Student: The target is a cupin domain-containing protein from Chryseobacterium, or possibly one domain of it: MTLLKTTKSWDGTVYPAYPTTQPEISVLKIAVPPNKALDWHKHPVINAAYVEKGEIQVERKEDGKTQWIRKGEVLPEMVNMGHRGKTGDKGVTFIVFYSGTPDTPLSEPVK
The starting design is a 71-residue minibinder: GIIKRLEPGVYEYEDDNGNKYIVTITFDEEDNLYLVDVLKVSDGSEISVYIESGDITDEEIVRAAIEMVQS

In silico complex, binder last:
Amino acid sequence: MTLLKTTKSWDGTVYPAYPTTQPEISVLKIAVPPNKALDWHKHPVINAAYVEKGEIQVERKEDGKTQWIRKGEVLPEMVNMGHRGKTGDKGVTFIVFYSGTPDTPLSEPVK
Amino acid sequence: GIIKRLEPGVYEYEDDNGNKYIVTITFDEEDNLYLVDVLKVSDGSEISVYIESGDITDEEIVRAAIEMVQS
Repeated sequence: MTLLKTTKSWDGTVYPAYPTTQPEISVLKIAVPPNKALDWHKHPVINAAYVEKGEIQVERKEDGKTQWIRKGEVLPEMVNMGHRGKTGDKGVTFIVFYSGTPDTPLSEPVK
Repeated sequence: GIIKRLEPGVYEYEDDNGNKYIVTITFDEEDNLYLVDVLKVSDGSEISVYIESGDITDEEIVRAAIEMVQS
């Protein structure tokens, strides 16, 4: 079963090319408590999130466009675009695969 | 479970079975995430987990980290 095969993030934007420098893969297990609107942030690296438990809504800052991700689904997350997660009563636990480099942070705050 | 603050960013959690955990919260400024270390007092085992940044209290962070470690 294919969980994700895409050239685009969830909002329809085509992903940038992979870096040509030293790759560094990071895989993080992350939780968010129930009923939270998280801080705005952006990812400078291509990443995808698998939801292991619960569900989360991703909101794009620019225009408020949203996408739900639920247990067992994979979200192709945006690159260099401001967004935040919002949780309902279940909260969420997800695993994120980041395709980055040693010189690039996984996440940056957005004002 | 009962949460007791030991010092800033460091908590003791006691579950309903009497198991005690030392929970240490550090903000990872490079990656914009809470890094939470959970030490089980009885055997010294330690697991680190991440919590998303946001308007989240230390108590909520402790409970979320314990839930993820115990699941």
Where do they meet?

Tutor: The binder's fifth strand lies along the target strand L28 to V32. Binder loops reach the target stretches P33 to D39 and around L106, and a binder helix faces target K36, K53 and T93. Every structure and binding effect here is computed, not measured.

Student: The first step is E30->D, in a binder loop that grazes target P105 and S107. Is this a worse binder than the start?

Tutor: No, it's predicted to bind about the same. D30 grazes the same pair, so the start remains the running best.

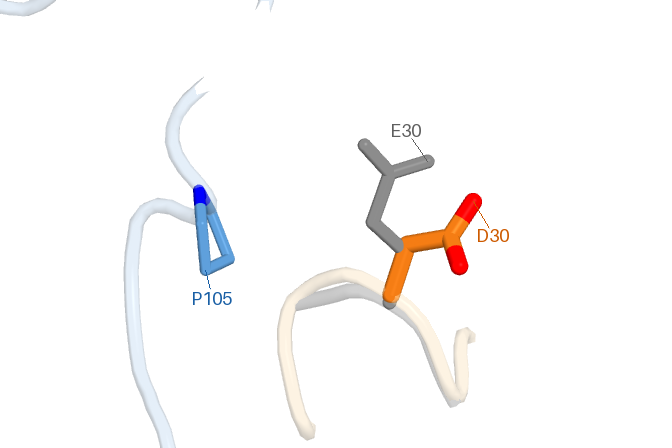
E30->D near target P105, with the old side chain gray, the new one orange and target residues blue. Each close-up shows one of several predicted models, with close polar atoms joined by dashes; only those that persist from model to model count as bonds in the text.

Student: Binder D55, in a loop, hydrogen-bonds to target K36 through its backbone. Is D55->S an upgrade?

Tutor: No, it's a predicted downgrade, with no reliable pose. Serine keeps the backbone atoms, so the aspartate side chain may help shape the loop.

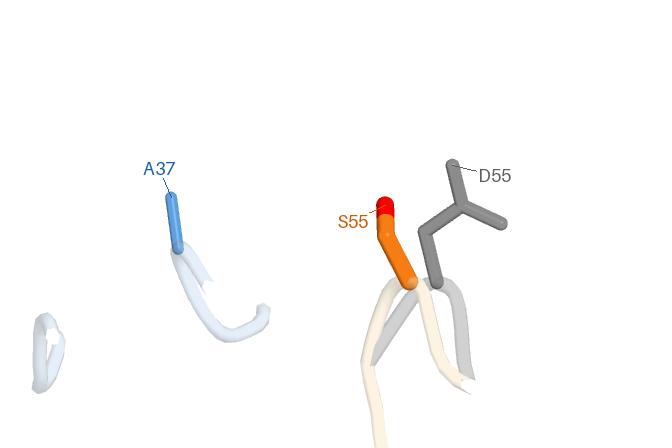
D55->S laid onto the earlier pose, near target A37.

Student: On the binder helix, E60 and E67 form salt bridges with target K36 and K53, respectively. Do E60->R and E67->Q together affect binding at all?

Tutor: Yes, they greatly weaken predicted binding and leave the pose uncertain. Both negative charges go, and arginine might repel the lysine, but the blame can't be divided.

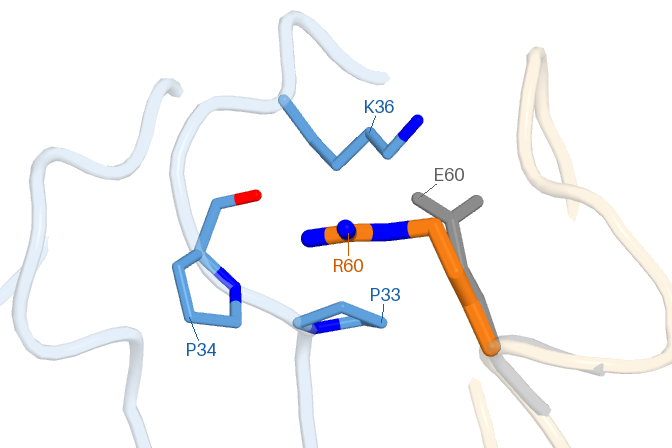
E60->R laid onto the earlier pose, with target P33, P34 and K36.

Student: Does D55->W, at that backbone contact with target K36, make a worse binder than the running best?

Tutor: Yes, far worse in the prediction, with no trustworthy placement. Tryptophan's bulk probably suits this loop poorly.

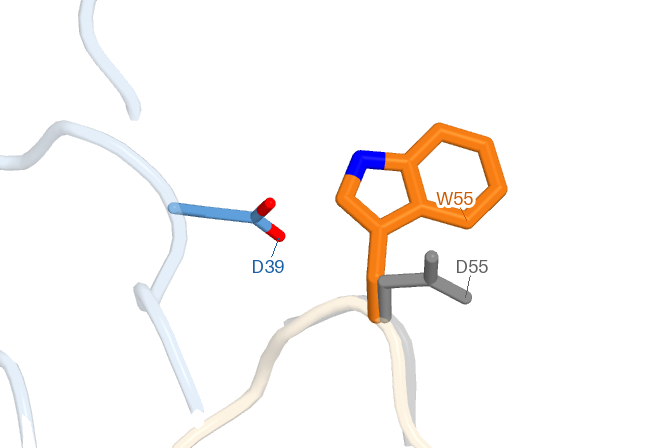
D55->W laid onto the earlier pose, near target D39.

Student: Is D55->Q, at the same contact, an upgrade?

Tutor: No, a modelled downgrade, again without a dependable pose. Being polar apparently isn't enough here.

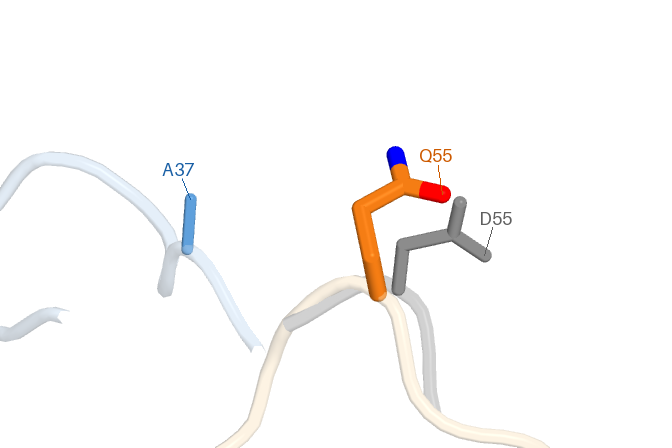
D55->Q laid onto the earlier pose, near target A37.

Student: Binder loop residue E52 packs against target I30, V32, L38 and F94, and pairs backbones with target A31. Does E52->Q, along with E60->V at the bridge to target K36, do anything?

Tutor: Yes, predicted binding falls sharply and the pose is unresolved. Valine can't form that salt bridge, a plausible cause, though neither change is isolated.

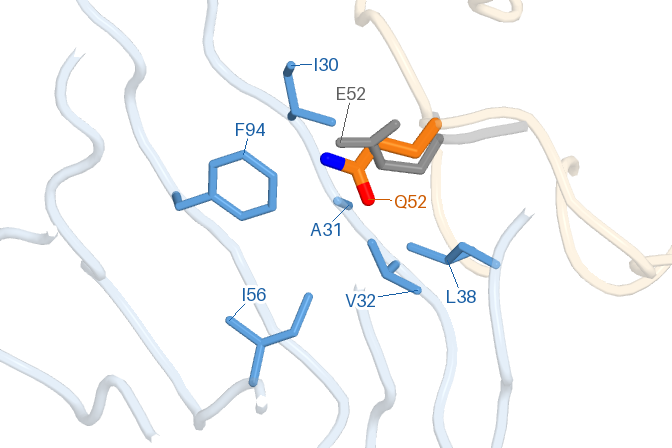
E52->Q laid onto the earlier pose, among target I30, A31, V32, L38 and F94.

Student: Does D55->N, again at the backbone bond to target K36, make the binder worse?

Tutor: No, it's expected to bind about the same, and that bond survives. Asparagine resembles aspartate in size and shape, unlike serine, glutamine or tryptophan, so geometry seems to matter more than charge. The running best keeps D55.

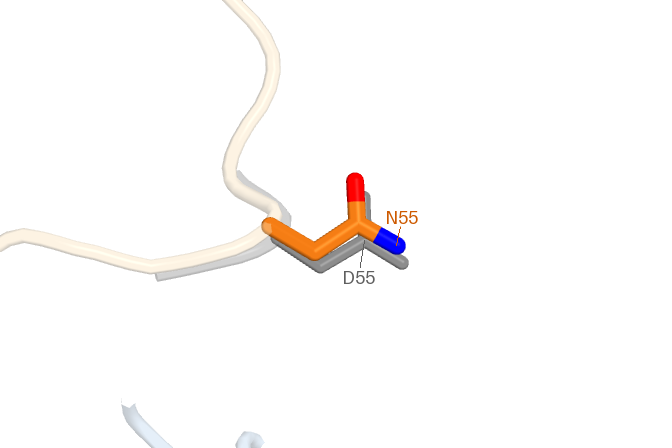
D55->N, with no target residue close enough to be drawn.

Student: Is E60->Q alone, at the salt bridge to target K36, an upgrade?

Tutor: No, it's a computed downgrade with an uncertain pose. Glutamine keeps the size but drops the charge, suggesting the charge matters. Both double changes involving E60 remove it too.

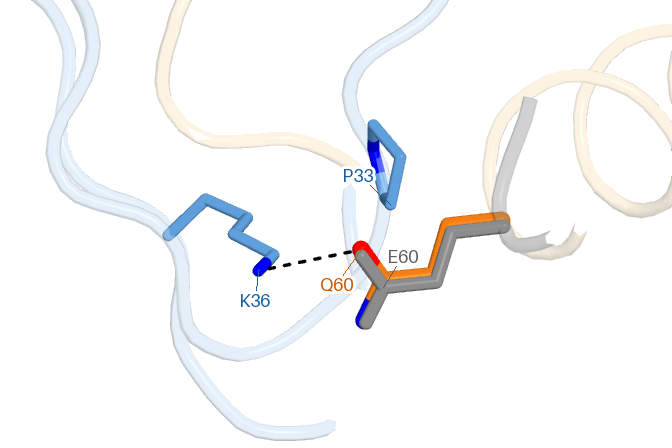
E60->Q beside target P33 and K36.

Student: Does E30->S, where the binder brushes target P105 and S107, do anything?

Tutor: Not really, it's predicted to be neutral and isn't kept. Serine brushes the same residues, so the acid probably contributes little.

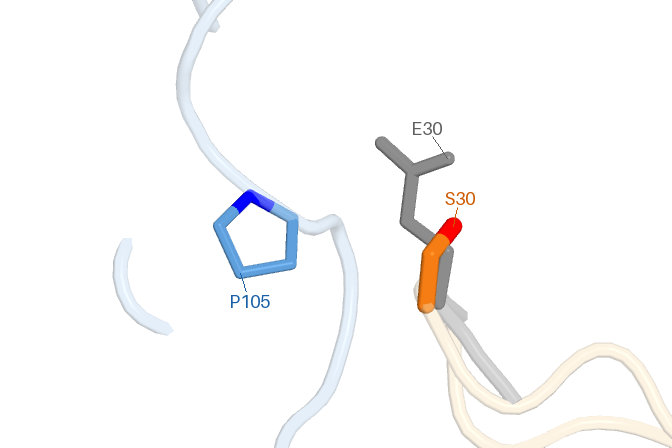
E30->S near target P105.

Student: And E30->F, at that same light contact? Is the binder worse for it?

Tutor: No, it's predicted to bind better and becomes the running best. F30 rests against target T104 and P105, and binder N32 gains a hydrogen bond to target S107. A flat ring against proline likely buries surface that the polar side chains leave exposed.

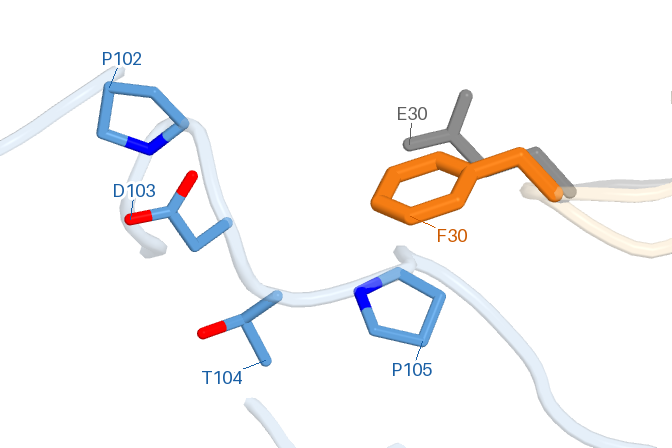
E30->F beside target P102, D103, T104 and P105.

Student: Is F30->L, replacing the ring against target T104 and P105, an upgrade?

Tutor: No, it's a predicted downgrade, so F30 stays. Leucine only skims target P105 and S107, and binder N32 loses its hydrogen bond. The ring's reach or flat face seems to count beyond mere hydrophobicity.

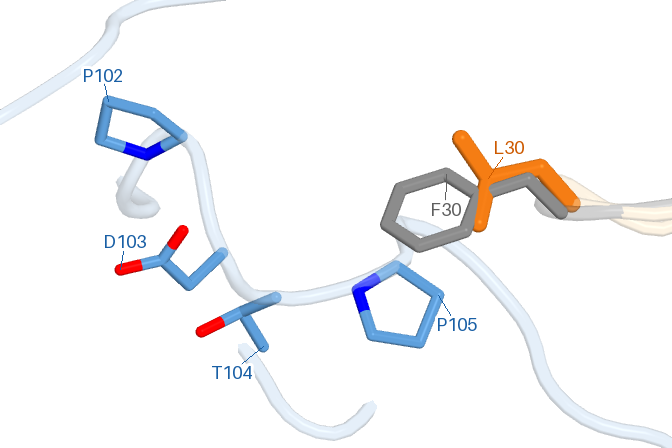
F30->L beside target P102, D103, T104 and P105.

Student: Binder N32, on the fourth strand, hydrogen-bonds to target S107 and packs against it and target P109. Does N32->F do anything?

Tutor: Yes, it strengthens modelled binding and is carried forward. F32 contacts target D39, H41, S107, E108 and P109, while binder S53 settles against target D39. Spanning two target loops probably outweighs the lost hydrogen bond.

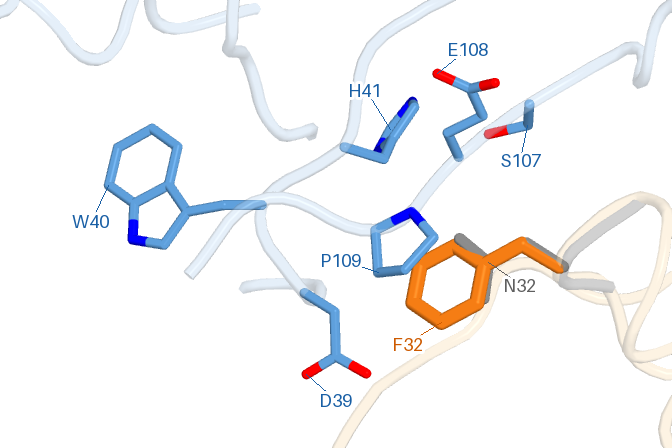
N32->F among target D39, W40, H41, S107, E108 and P109.

Student: Binder V49, on the fifth strand, just reaches target K29. Does V49->T make a worse binder?

Tutor: Yes, far worse by prediction, so valine stays. T49 hydrogen-bonds to the backbone of target K29, but binder Y50 loses its packing on target I30. Binder E52 also loses its backbone bond to target A31 and its contact with target V32. The new bond may pull the strand out of line.

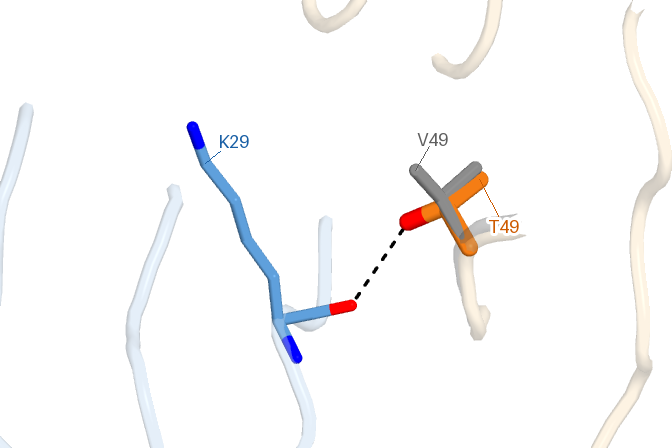
V49->T beside target K29.

Student: Binder loop residue S53 packs against target D39 and makes two kinds of hydrogen bond with it, one between backbones. Is S53->P an upgrade?

Tutor: No, it's a predicted downgrade and is set aside. Only the bond between backbones remains, and binder G54 loses its own bond to target D39. Proline has no hydroxyl and restricts the loop, which may explain the losses.

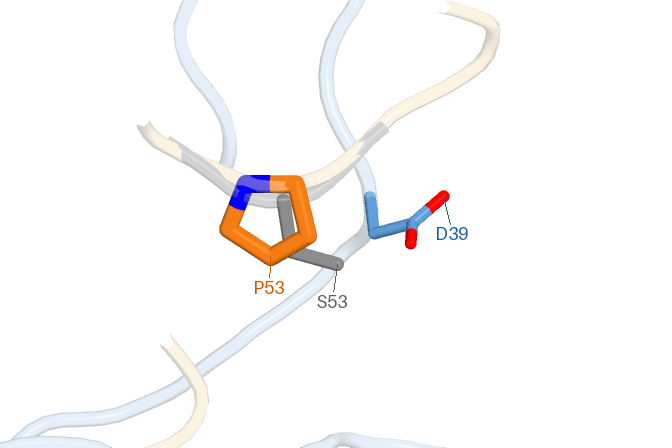
S53->P beside target D39.

Student: Binder E52 still lies against target I30, V32, L38 and F94, with a backbone bond to target A31. Does E52->P do anything?

Tutor: Yes, it strengthens predicted binding and joins the running best. P52 packs against target I30, V32 and L38, and binder A64 meets target P33. The backbone bond and F94 contact go, as does the packing of binder Y50 on target I30 and binder I51 on target A31. A nonpolar ring presumably suits this hydrophobic patch better than a charge does.

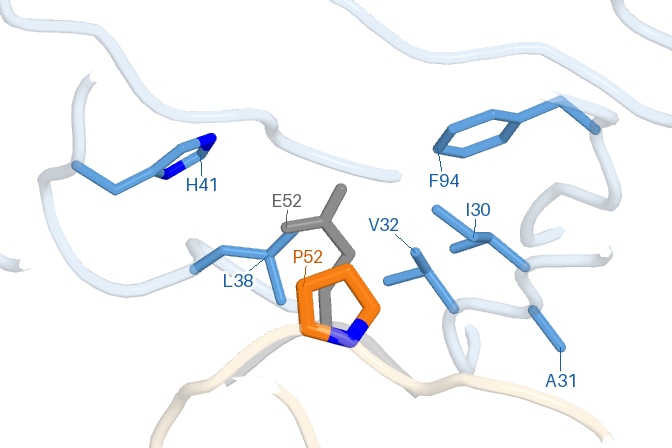
E52->P among target I30, A31, V32, L38, H41 and F94.

Student: Now S53->P, at the contacts with target D39, comes with M68->A, where the binder helix packs against target K29, I30, A31 and T93. Is this binder worse than the running best?

Tutor: No, it's predicted to bind better, and both changes are kept. P53 retains just the backbone bond to target D39, and A68 makes only slight contact with target K29, A31 and T93. Binder I51 regains target A31, and binder E60 packs against target P33. Less bulk may let the helix settle, but alanine can't take the credit alone, since P53 now follows P52 and may behave differently.

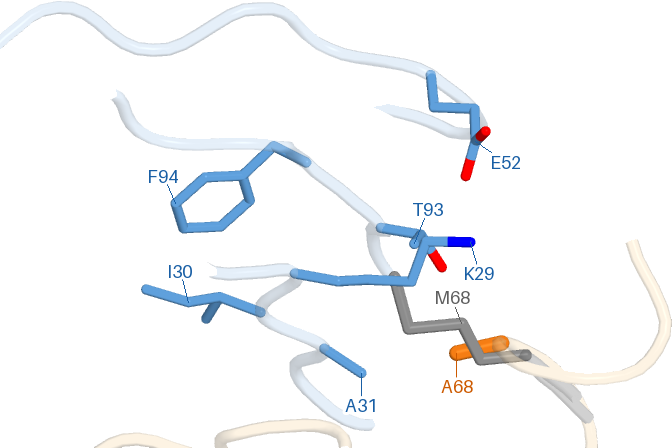
M68->A near target K29, I30, A31 and T93.

Student: Binder E67 packs against target K53 and forms a salt bridge with it. Is E67->D an upgrade?

Tutor: No, it's a sideways move in the prediction, so E67 stays. Aspartate loses the packing but keeps the bridge, suggesting either length serves.

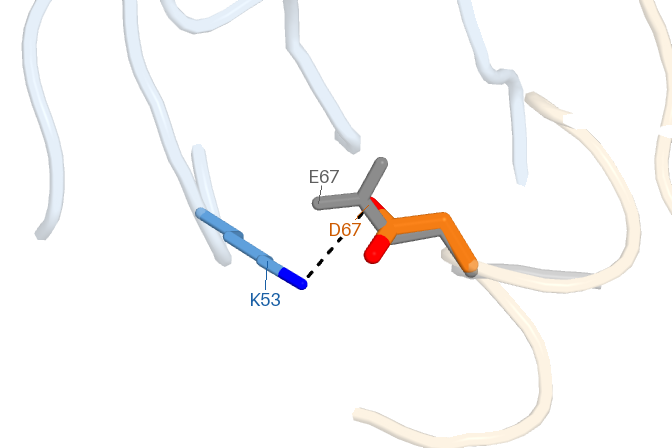
E67->D beside target K53.

Student: Which design is best overall?

Tutor: The one carrying E30->F, N32->F, E52->P, S53->P and M68->A. It's predicted to bind far better than the start, with a confidently modelled interface: GIIKRLEPGVYEYEDDNGNKYIVTITFDEFDFLYLVDVLKVSDGSEISVYIPPGDITDEEIVRAAIEAVQS

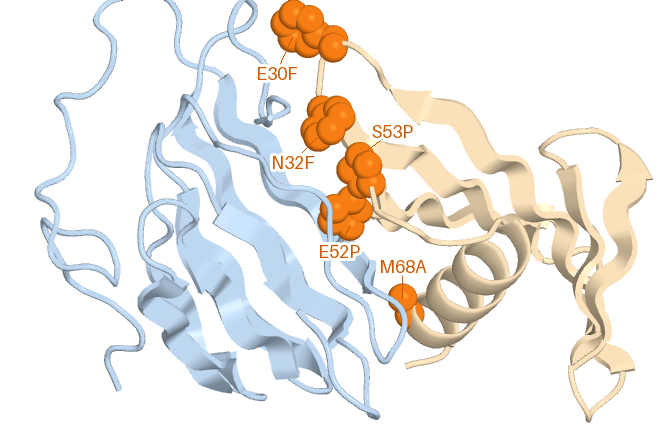
The final complex, with the target pale blue, the binder pale orange and side chains that differ from the start as orange spheres.

Student: So what does this target want from a binder?

Tutor: The predictions favor aromatic rings at binder positions 30 and 32, the first against target D103 to P105 and the second against target H41 and S107 to P109. Between them, binder D31 hydrogen-bonds to the backbone of target L106. They favor V49, Y50 and I51 along the target strand, with Y50 pairing backbones with target K29 and A31, then proline at 52 against target I30, V32 and L38. Binder position 55 suits aspartate or asparagine, and 60 an acid facing target K36. Either acid serves at 67, facing target K53.

They disfavor losing the charge at binder position 60, leucine in place of the ring at 30, threonine at 49, and serine, glutamine or tryptophan at 55. Proline at 53 is favored only in the company of P52 and A68.